Biochemist: The target is the ribosome assembly RNA-binding protein YhbY: MTATAKPLSEKQKKHLRGLAHALAPVSHLGNAGVTDAFLAELETTLAHHELIKLKVLAPDRTQRDTTIETLVERTGAIVITRIGNIAVLYRPNPGGPQLELPEN

The starting nanobody, numbered sequentially along its chain, is: QVQLVESGGGLVQAGGSLRLSCAASGYTSRIFLMGWFRQAPGKEREGVAAMYIYSGVTLYADSVKGRFTISRDKGKNTVYLQMDSLKPEDTATYYCAAFSPAGLDGYYEQWGQGTQVTVSS

Here is the predicted structure of the unmutated complex.
């Protein structure tokens, strides 16, 4: 009957943006798009780091945004911010997040 | 939109095995993660095993690695938890959960009603 929405608070997003400032992009999504191989590697990275920067290379803004939507649909990652072709993604480990977030 | 139905719990002797099933029905196409969580009386709920649906990547709590295996029927949104070498410490209510995106900055959680697993010494 009822699915429970779990949005991050603005305070939590601000905290994650702060942590993300020091990160380097871990990889980039290239012309092949969202392949099975890319997803497998991204999943491993997210499980290990929870908060990452990803460079999304696309011909234009619309295709970049569509690609990011596909990544969200396939991984459940939360988009913390987007700056140019960089997306900051957060996905807490189920049952035990490693990153501490401030209370709401 | 999504209903989760768990089955397979019960009473078993230490060293025994059980297999839990969780069938998801309804609008399941957006589920990106399914998994098993457990809660013993007076304790916090903890993650046991999970599978990211599109990649097939699995995660396990350290306490169950090598003893529990999560698996999935291809083409069906049914996940299983094979629990071998059960210990009294595994006694808990086991919950299936499914997660789907809520826009770009959130997700929906859906939980089953739970199935009891009791391991006697």
């Amino acid at each position: 009957m009822t699915a429970t929405a779990k949005p991050l608070s603005e305070k939590q997003k601000k905290h994650l943006r702060g942590l993300a400032h020091a990160l380097a992009p871990v990889s980039h999504l290239g012309n092949a798009g969202v392949t099975d191989a890319f997803l497998a590697e991204l999943e491993t990275t997210l499980a290990h780091h929870e908060l990452i920067k990803l460079k999304v290379l696309a011909p234009d803004r619309t295709q970049r945004d569509t690609t990011i939507e596909t990544l969200v649909e396939r991984t459940g990652a939360i988009v913390i911010t987007r700056i140019g072709n960089i997306a900051v993604l957060y996905r807490p480990n189920p049952g035990g997040p490693q990153l501490e977030l401030p209370e709401n | 939109q999504v209903q989760l139905v768990e089955s397979g719990g019960g009473l078993v002797q230490a060293g025994g095995s059980l297999r839990l099933s969780c069938a998801a029905s309804g609008y399941t196409s957006r589920i990106f993660l399914m998994g098993w969580f457990r809660q013993a009386p007076g304790k916090e709920r903890e993650g046991v095993a999970a599978m990211y649906i599109y990649s097939g990547v699995t995660l396990y709590a350290d306490s169950v690695k090598g003893r529990f295996t999560i698996s999935r029927d291809k083409g069906k949104n049914t996940v299983y938890l094979q629990m071998d070498s059960l210990k009294p410490e595994d006694t808990a209510t086991y919950y299936c959960a499914a997660f789907s995106p809520a826009g770009l900055d959130g997700y929906y959680e859906q939980w089953g009603q739970g199935t009891q697993v009791t391991v006697s010494s």

Structural biologist: All structures and outcomes here are computed predictions, with no experimental confirmation.

Biochemist: Does the nanobody mutant L59V+Y107F represent an improvement in binding?

Structural biologist: No, predicted binding is about the same, so the starting design remains the baseline. In CDR2, the shorter valine loses leucine's contact with target P94. In CDR3, F107 rests against target K6 and hydrogen-bonds to it backbone to backbone, just as tyrosine does, so the hydroxyl seems dispensable.

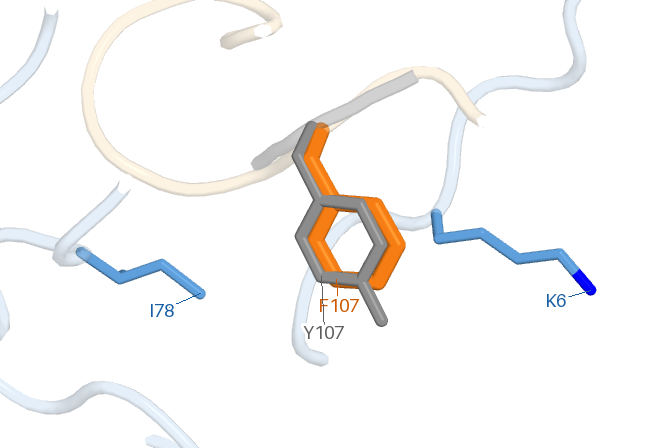
Y107F beside target K6 and I78, with the old side chain gray, the new one orange and target residues blue. Dashes in these pictures mark polar contacts in a single prediction; a bond that most other predictions lack is treated as absent in the text.

Biochemist: What's Y52D+V57K likely to do to binding?

Structural biologist: Likely diminish it greatly, with no reliable placement on the target. In the baseline, both CDR2 residues touch target E43, and Y52 also lies against and hydrogen-bonds to target R91. Aspartate removes the ring and could repel E43, though either mutation may be responsible.

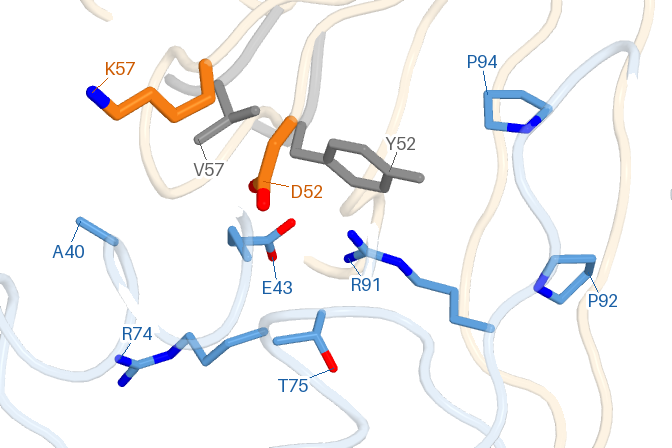
Y52D+V57K laid onto the baseline pose, near target E43, R91 and P94.

Biochemist: Would R30Y+P101L be a gain or a loss?

Structural biologist: A large predicted loss, and the docking becomes uncertain. Baseline R30, in CDR1, forms a salt bridge with target E73, while P101, in CDR3, sits against target V72 and E73. Removing both a charge and a rigid proline may undermine the hold on that helix.

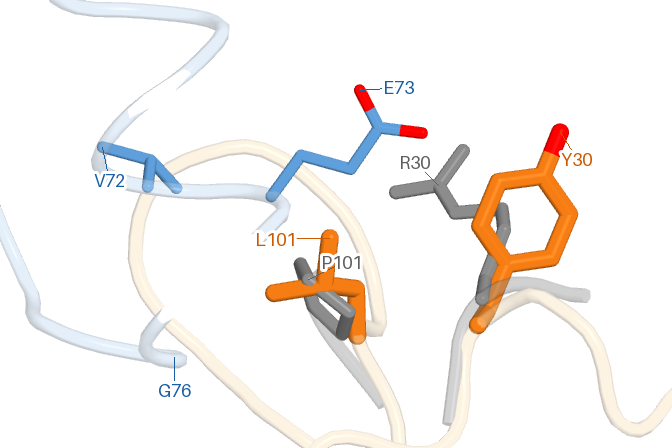
R30Y+P101L near target V72, E73 and G76.

Biochemist: Is Y52K+L104R an improvement?

Structural biologist: No, a severe predicted regression, without a trustworthy pose. Baseline L104, in CDR3, nestles among target E69, V72 and V79 and makes a backbone hydrogen bond with V79. Arginine probably suits those valines poorly, but lysine also replaces Y52's ring beside the positive target R91, so the cause is unresolved.

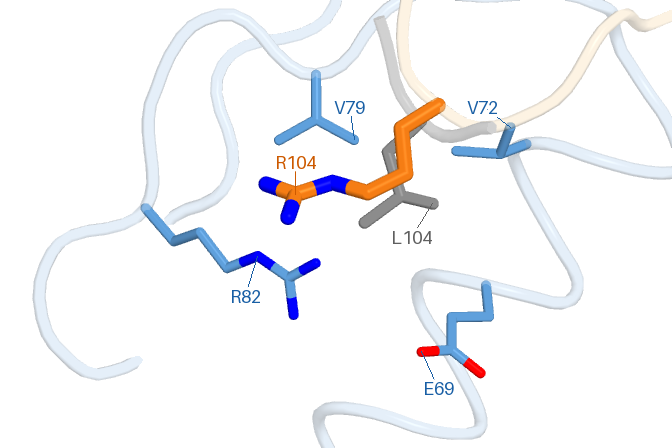
L104R near target E69, V72, V79 and R82.

Biochemist: What should V57L do to binding?

Structural biologist: Likely enhance it, and this mutant becomes the baseline. Leucine touches target E43 just as valine does, and farther away, binder Q110 now rests against target A3. The longer side chain may fit the helix surface better, but the contacts don't clearly explain the gain.

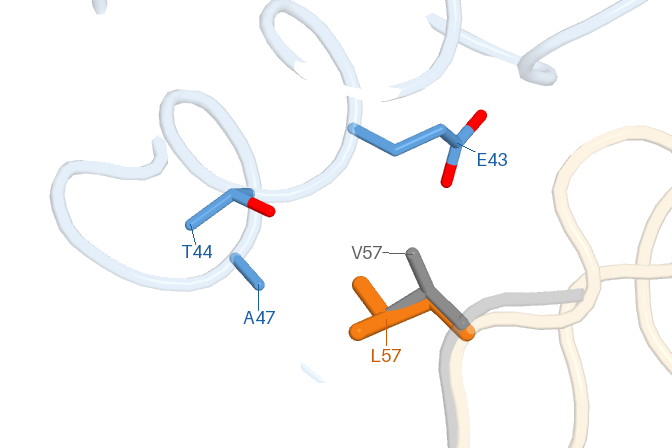
V57L beside target E43, T44 and A47.

Biochemist: Is R30Y+L57I a gain or a loss?

Structural biologist: A large predicted loss. I57 still meets target E43, but Y30 only grazes target E73, and the salt bridge disappears. A new one between binder E109 and target K6 doesn't compensate. I suspect the missing arginine, although R30Y never appears alone.

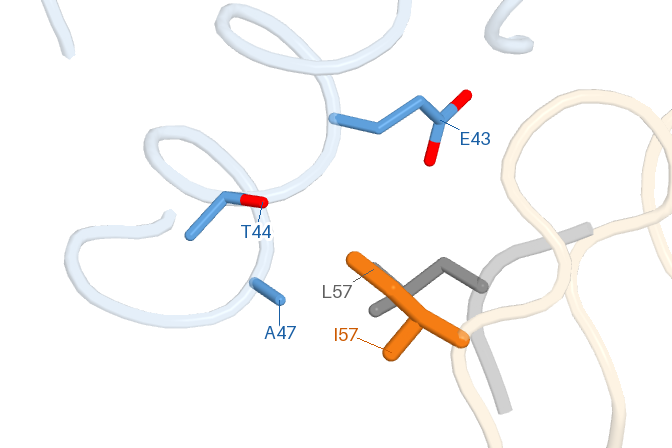
L57I beside target E43, T44 and A47.

Biochemist: Does F32G improve binding?

Structural biologist: No, predicted binding falls sharply, and the nanobody has no convincing placement. In CDR1, F32 covers target T75 and G76, at the end of a helix. A target glycine leaves backbone exposed for a flat ring to lie on, and removing the ring probably takes away an anchor.

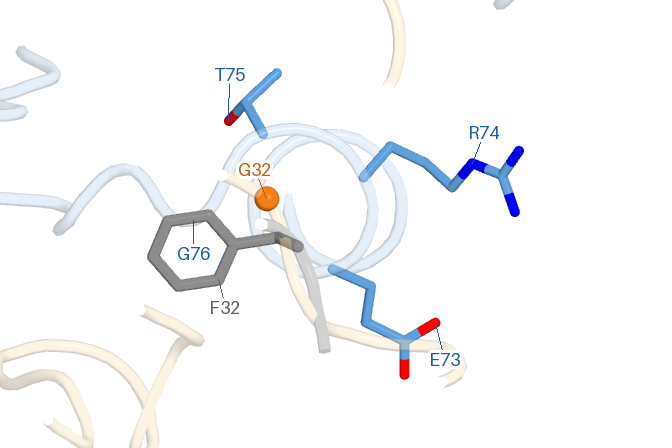
F32G near target R74, T75 and G76.

Biochemist: What's A102I+G106N likely to do?

Structural biologist: Likely strengthen binding, so both mutations join V57L in the baseline. In CDR3, A102 has no consistent target contact, and G106 only brushes target K6, P7 and I78. Now I102 reaches target A5, while N106 leans on P7 and hydrogen-bonds to K6's backbone. Either or both could help secure the target's N-terminal segment.

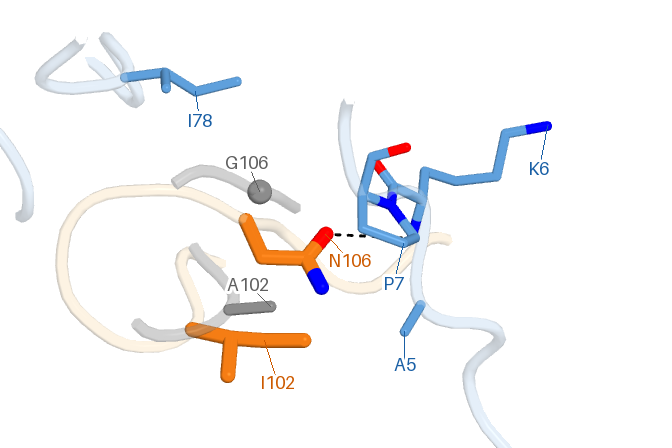
A102I+G106N near target A5, K6, P7 and I78.

Biochemist: Would E109I be a gain or a loss?

Structural biologist: A predicted loss. This CDR3 position keeps its backbone hydrogen bond with target T4 but stops touching target K6. Binder N106 and Y107 lose their hydrogen bonds to K6, and I102 leaves target A5, although framework F37 picks up target P94. Glutamate beside the positive lysine may steady the whole stretch.

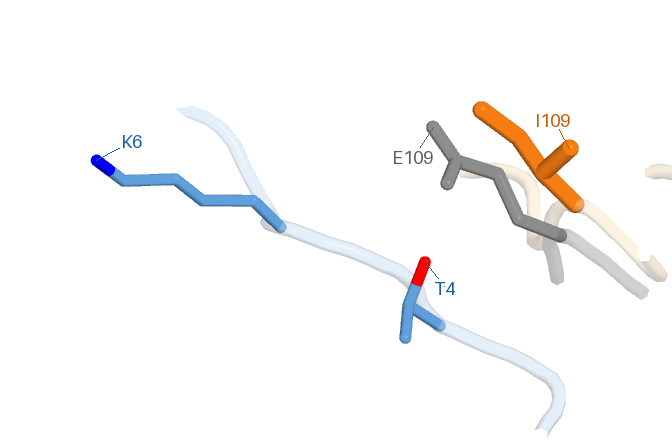
E109I beside target T4 and K6.

Biochemist: Is N106D an improvement?

Structural biologist: No, a predicted regression. Aspartate still touches target P7 but loses the hydrogen bond to target K6's backbone, and binder Y107 no longer rests against K6. The two side chains are similar in shape, so asparagine's ability to donate a hydrogen bond probably matters.

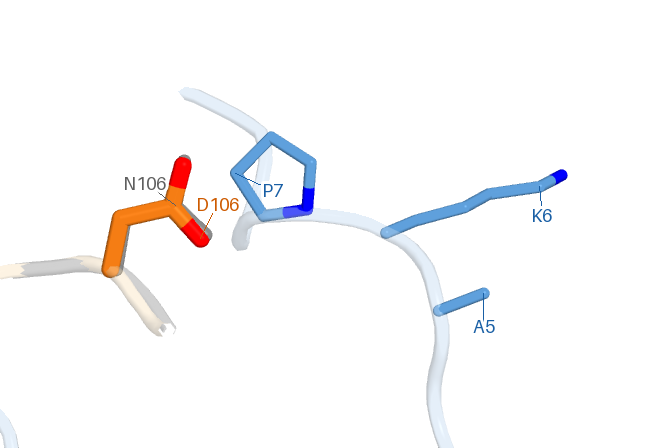
N106D beside target A5, K6 and P7.

Biochemist: How is Y52F+D105Y likely to affect binding?

Structural biologist: It likely weakens it. F52 keeps target E43 and R91 and adds P94, but cannot hydrogen-bond to R91. In CDR3, Y105 trades aspartate's salt bridge with target K13 for contact with target V79, and binder N106 loses its bond to target K6. The added nonpolar contacts apparently don't repay the polar losses.

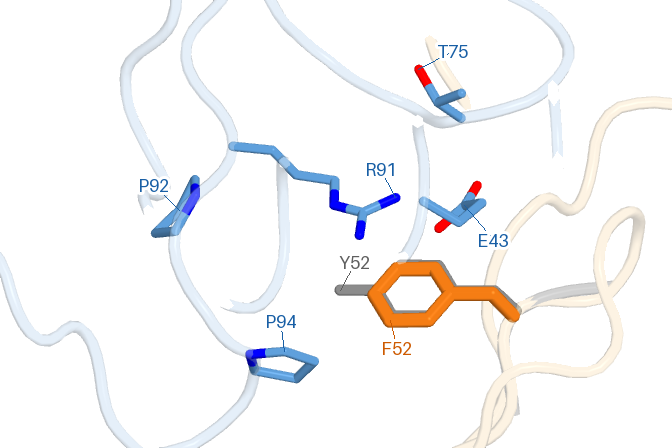
Y52F near target E43, R91 and P94.

Biochemist: Would F32L+D105V be a gain or a loss?

Structural biologist: A heavy predicted loss, leaving the binding pose in doubt. Leucine lacks the flat face that F32 presents to target T75 and G76, and valine cannot replace D105's salt bridge with target K13. Either change could account for it.

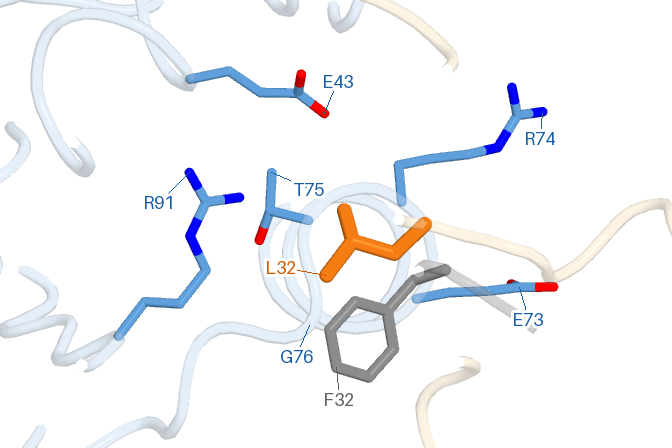
F32L near target R74, T75 and G76.

Biochemist: Does Y52F+Y54L improve binding?

Structural biologist: No, it is predicted to be much worse. F52 stays against target E43 and R91 without the hydrogen bond. In CDR2, L54 keeps tyrosine's contact with target R74 and adds L39. Binder S55 also gains a hydrogen bond to target E43, and F37 reaches target P94. An aromatic ring may suit R74 better, but the contacts don't explain so large a drop.

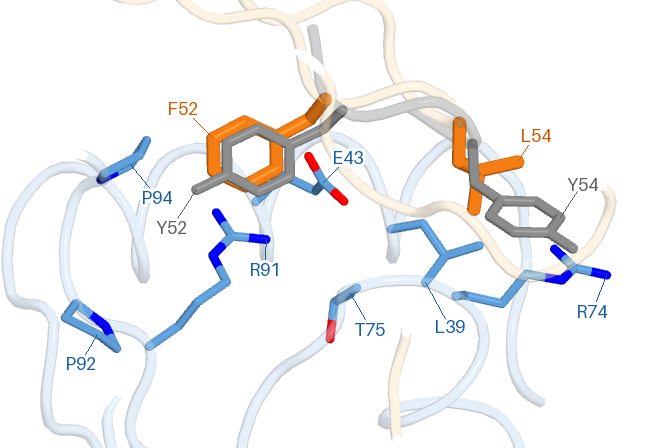
Y52F+Y54L near target L39, E43, R74 and R91.

Biochemist: What's F32Y+G103P likely to do to binding?

Structural biologist: Likely diminish it greatly. Y32 still covers target T75 and G76, but P103 loses glycine's faint contact with target V72. Next door, binder L104 loses target E69, V72 and its backbone bond with V79, while N106 gains a bond to target L8's backbone. Proline may distort CDR3, though the new hydroxyl could also contribute.

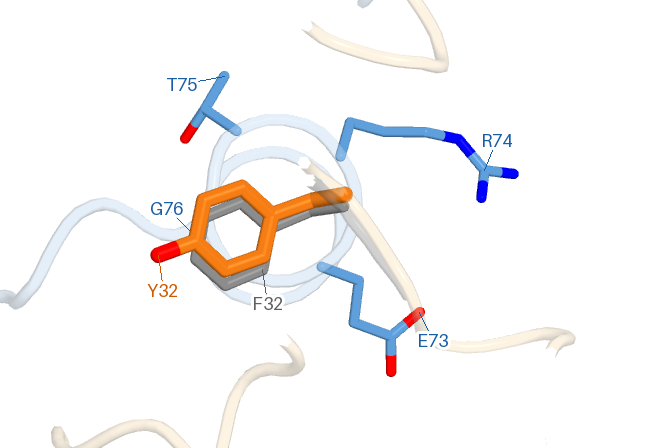
F32Y near target R74, T75 and G76.

Biochemist: Is L59W+Y107Q a gain or a loss?

Structural biologist: A predicted gain, and both mutations enter the baseline. Tryptophan extends leucine's contact with target P94 to G95, and binder A50 and Y52 now meet P94 too. Q107 gives up tyrosine's packing against target K6, keeps the backbone bond, and adds a hydrogen bond to target G76's backbone. Either mutation might drive the gain, which comes despite lost hydrogen bonds from binder Y52 to target R91 and binder Q110 to target A3.

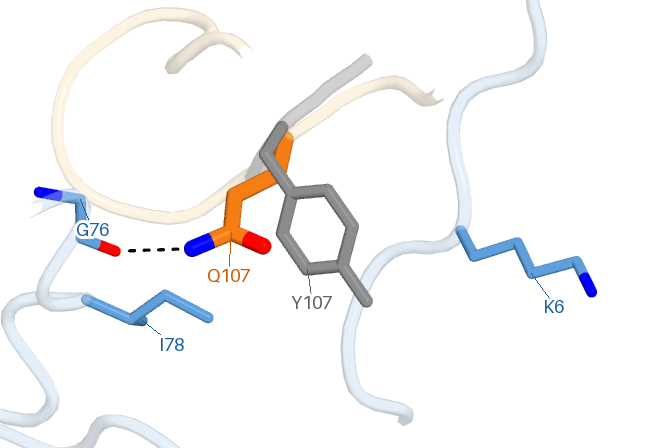
Y107Q near target K6, G76 and I78.

Biochemist: Does F32V+Y108W represent an improvement?

Structural biologist: No, a steep predicted regression, with no dependable docking. Valine is probably too small to replace F32 over target T75 and G76. Tryptophan might also crowd the spot where Y108, in CDR3, touches target A3, but its effect can't be separated.

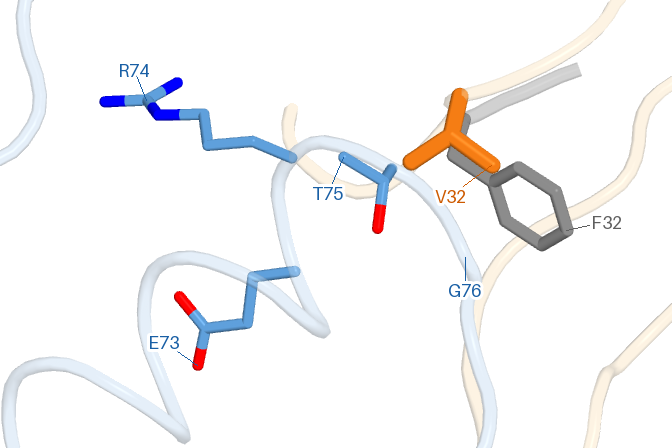
F32V near target R74, T75 and G76.

Biochemist: What should Y52T+D105A do to binding?

Structural biologist: Likely reduce it substantially. T52 touches and hydrogen-bonds to target E43 but no longer reaches target R91 or P94. A105 loses the salt bridge with target K13 and merely skims target I78. One new hydrogen bond seems poor compensation for a ring and a charge pair.

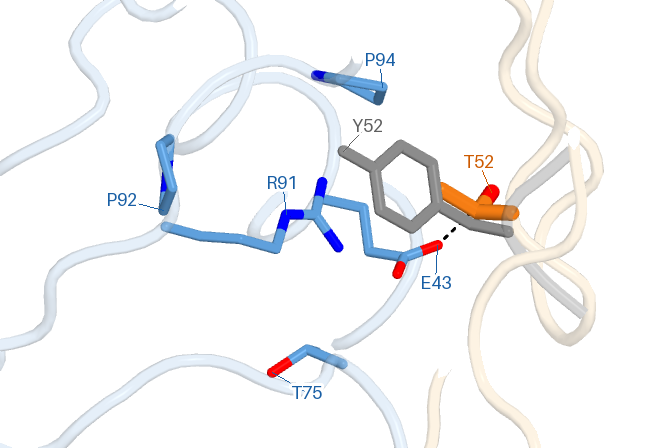
Y52T near target E43, R91 and P94.

Biochemist: Which design is best overall, and what does this target want from a binder?

Structural biologist: The best is V57L+L59W+A102I+G106N+Y107Q, with a confidently modelled interface and far better predicted binding than the start: QVQLVESGGGLVQAGGSLRLSCAASGYTSRIFLMGWFRQAPGKEREGVAAMYIYSGLTWYADSVKGRFTISRDKGKNTVYLQMDSLKPEDTATYYCAAFSPIGLDNQYEQWGQGTQVTVSS

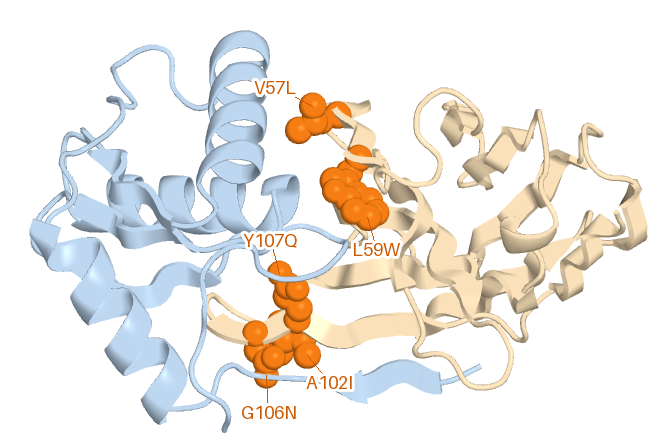
The final complex, with the target pale blue, the binder pale orange and the mutated side chains as orange spheres.

Structural biologist: The predictions favor phenylalanine at binder position 32, over target T75 and G76, and leucine at 57, against target E43. Asparagine beats aspartate at 106, and glutamate beats isoleucine at 109, both along the target's N-terminal segment.

Paired mutations give less direct evidence for the rest. They support keeping binder R30 and D105, opposite target E73 and K13. They favor tyrosines at binder 52, against target E43, R91 and P94, and at 54, against target R74. They also support binder P101 and L104 by target V72, with a flexible G103 between them. The broad W59 over target P94 and G95, the nonpolar I102 and the hydrogen-bonding Q107 all come with predicted gains.

The predictions argue against shrinking the rings at binder 32 and 52, removing either salt bridge, putting a charge at 52 or 104, or stiffening CDR3 at 103, even when new contacts appear in exchange.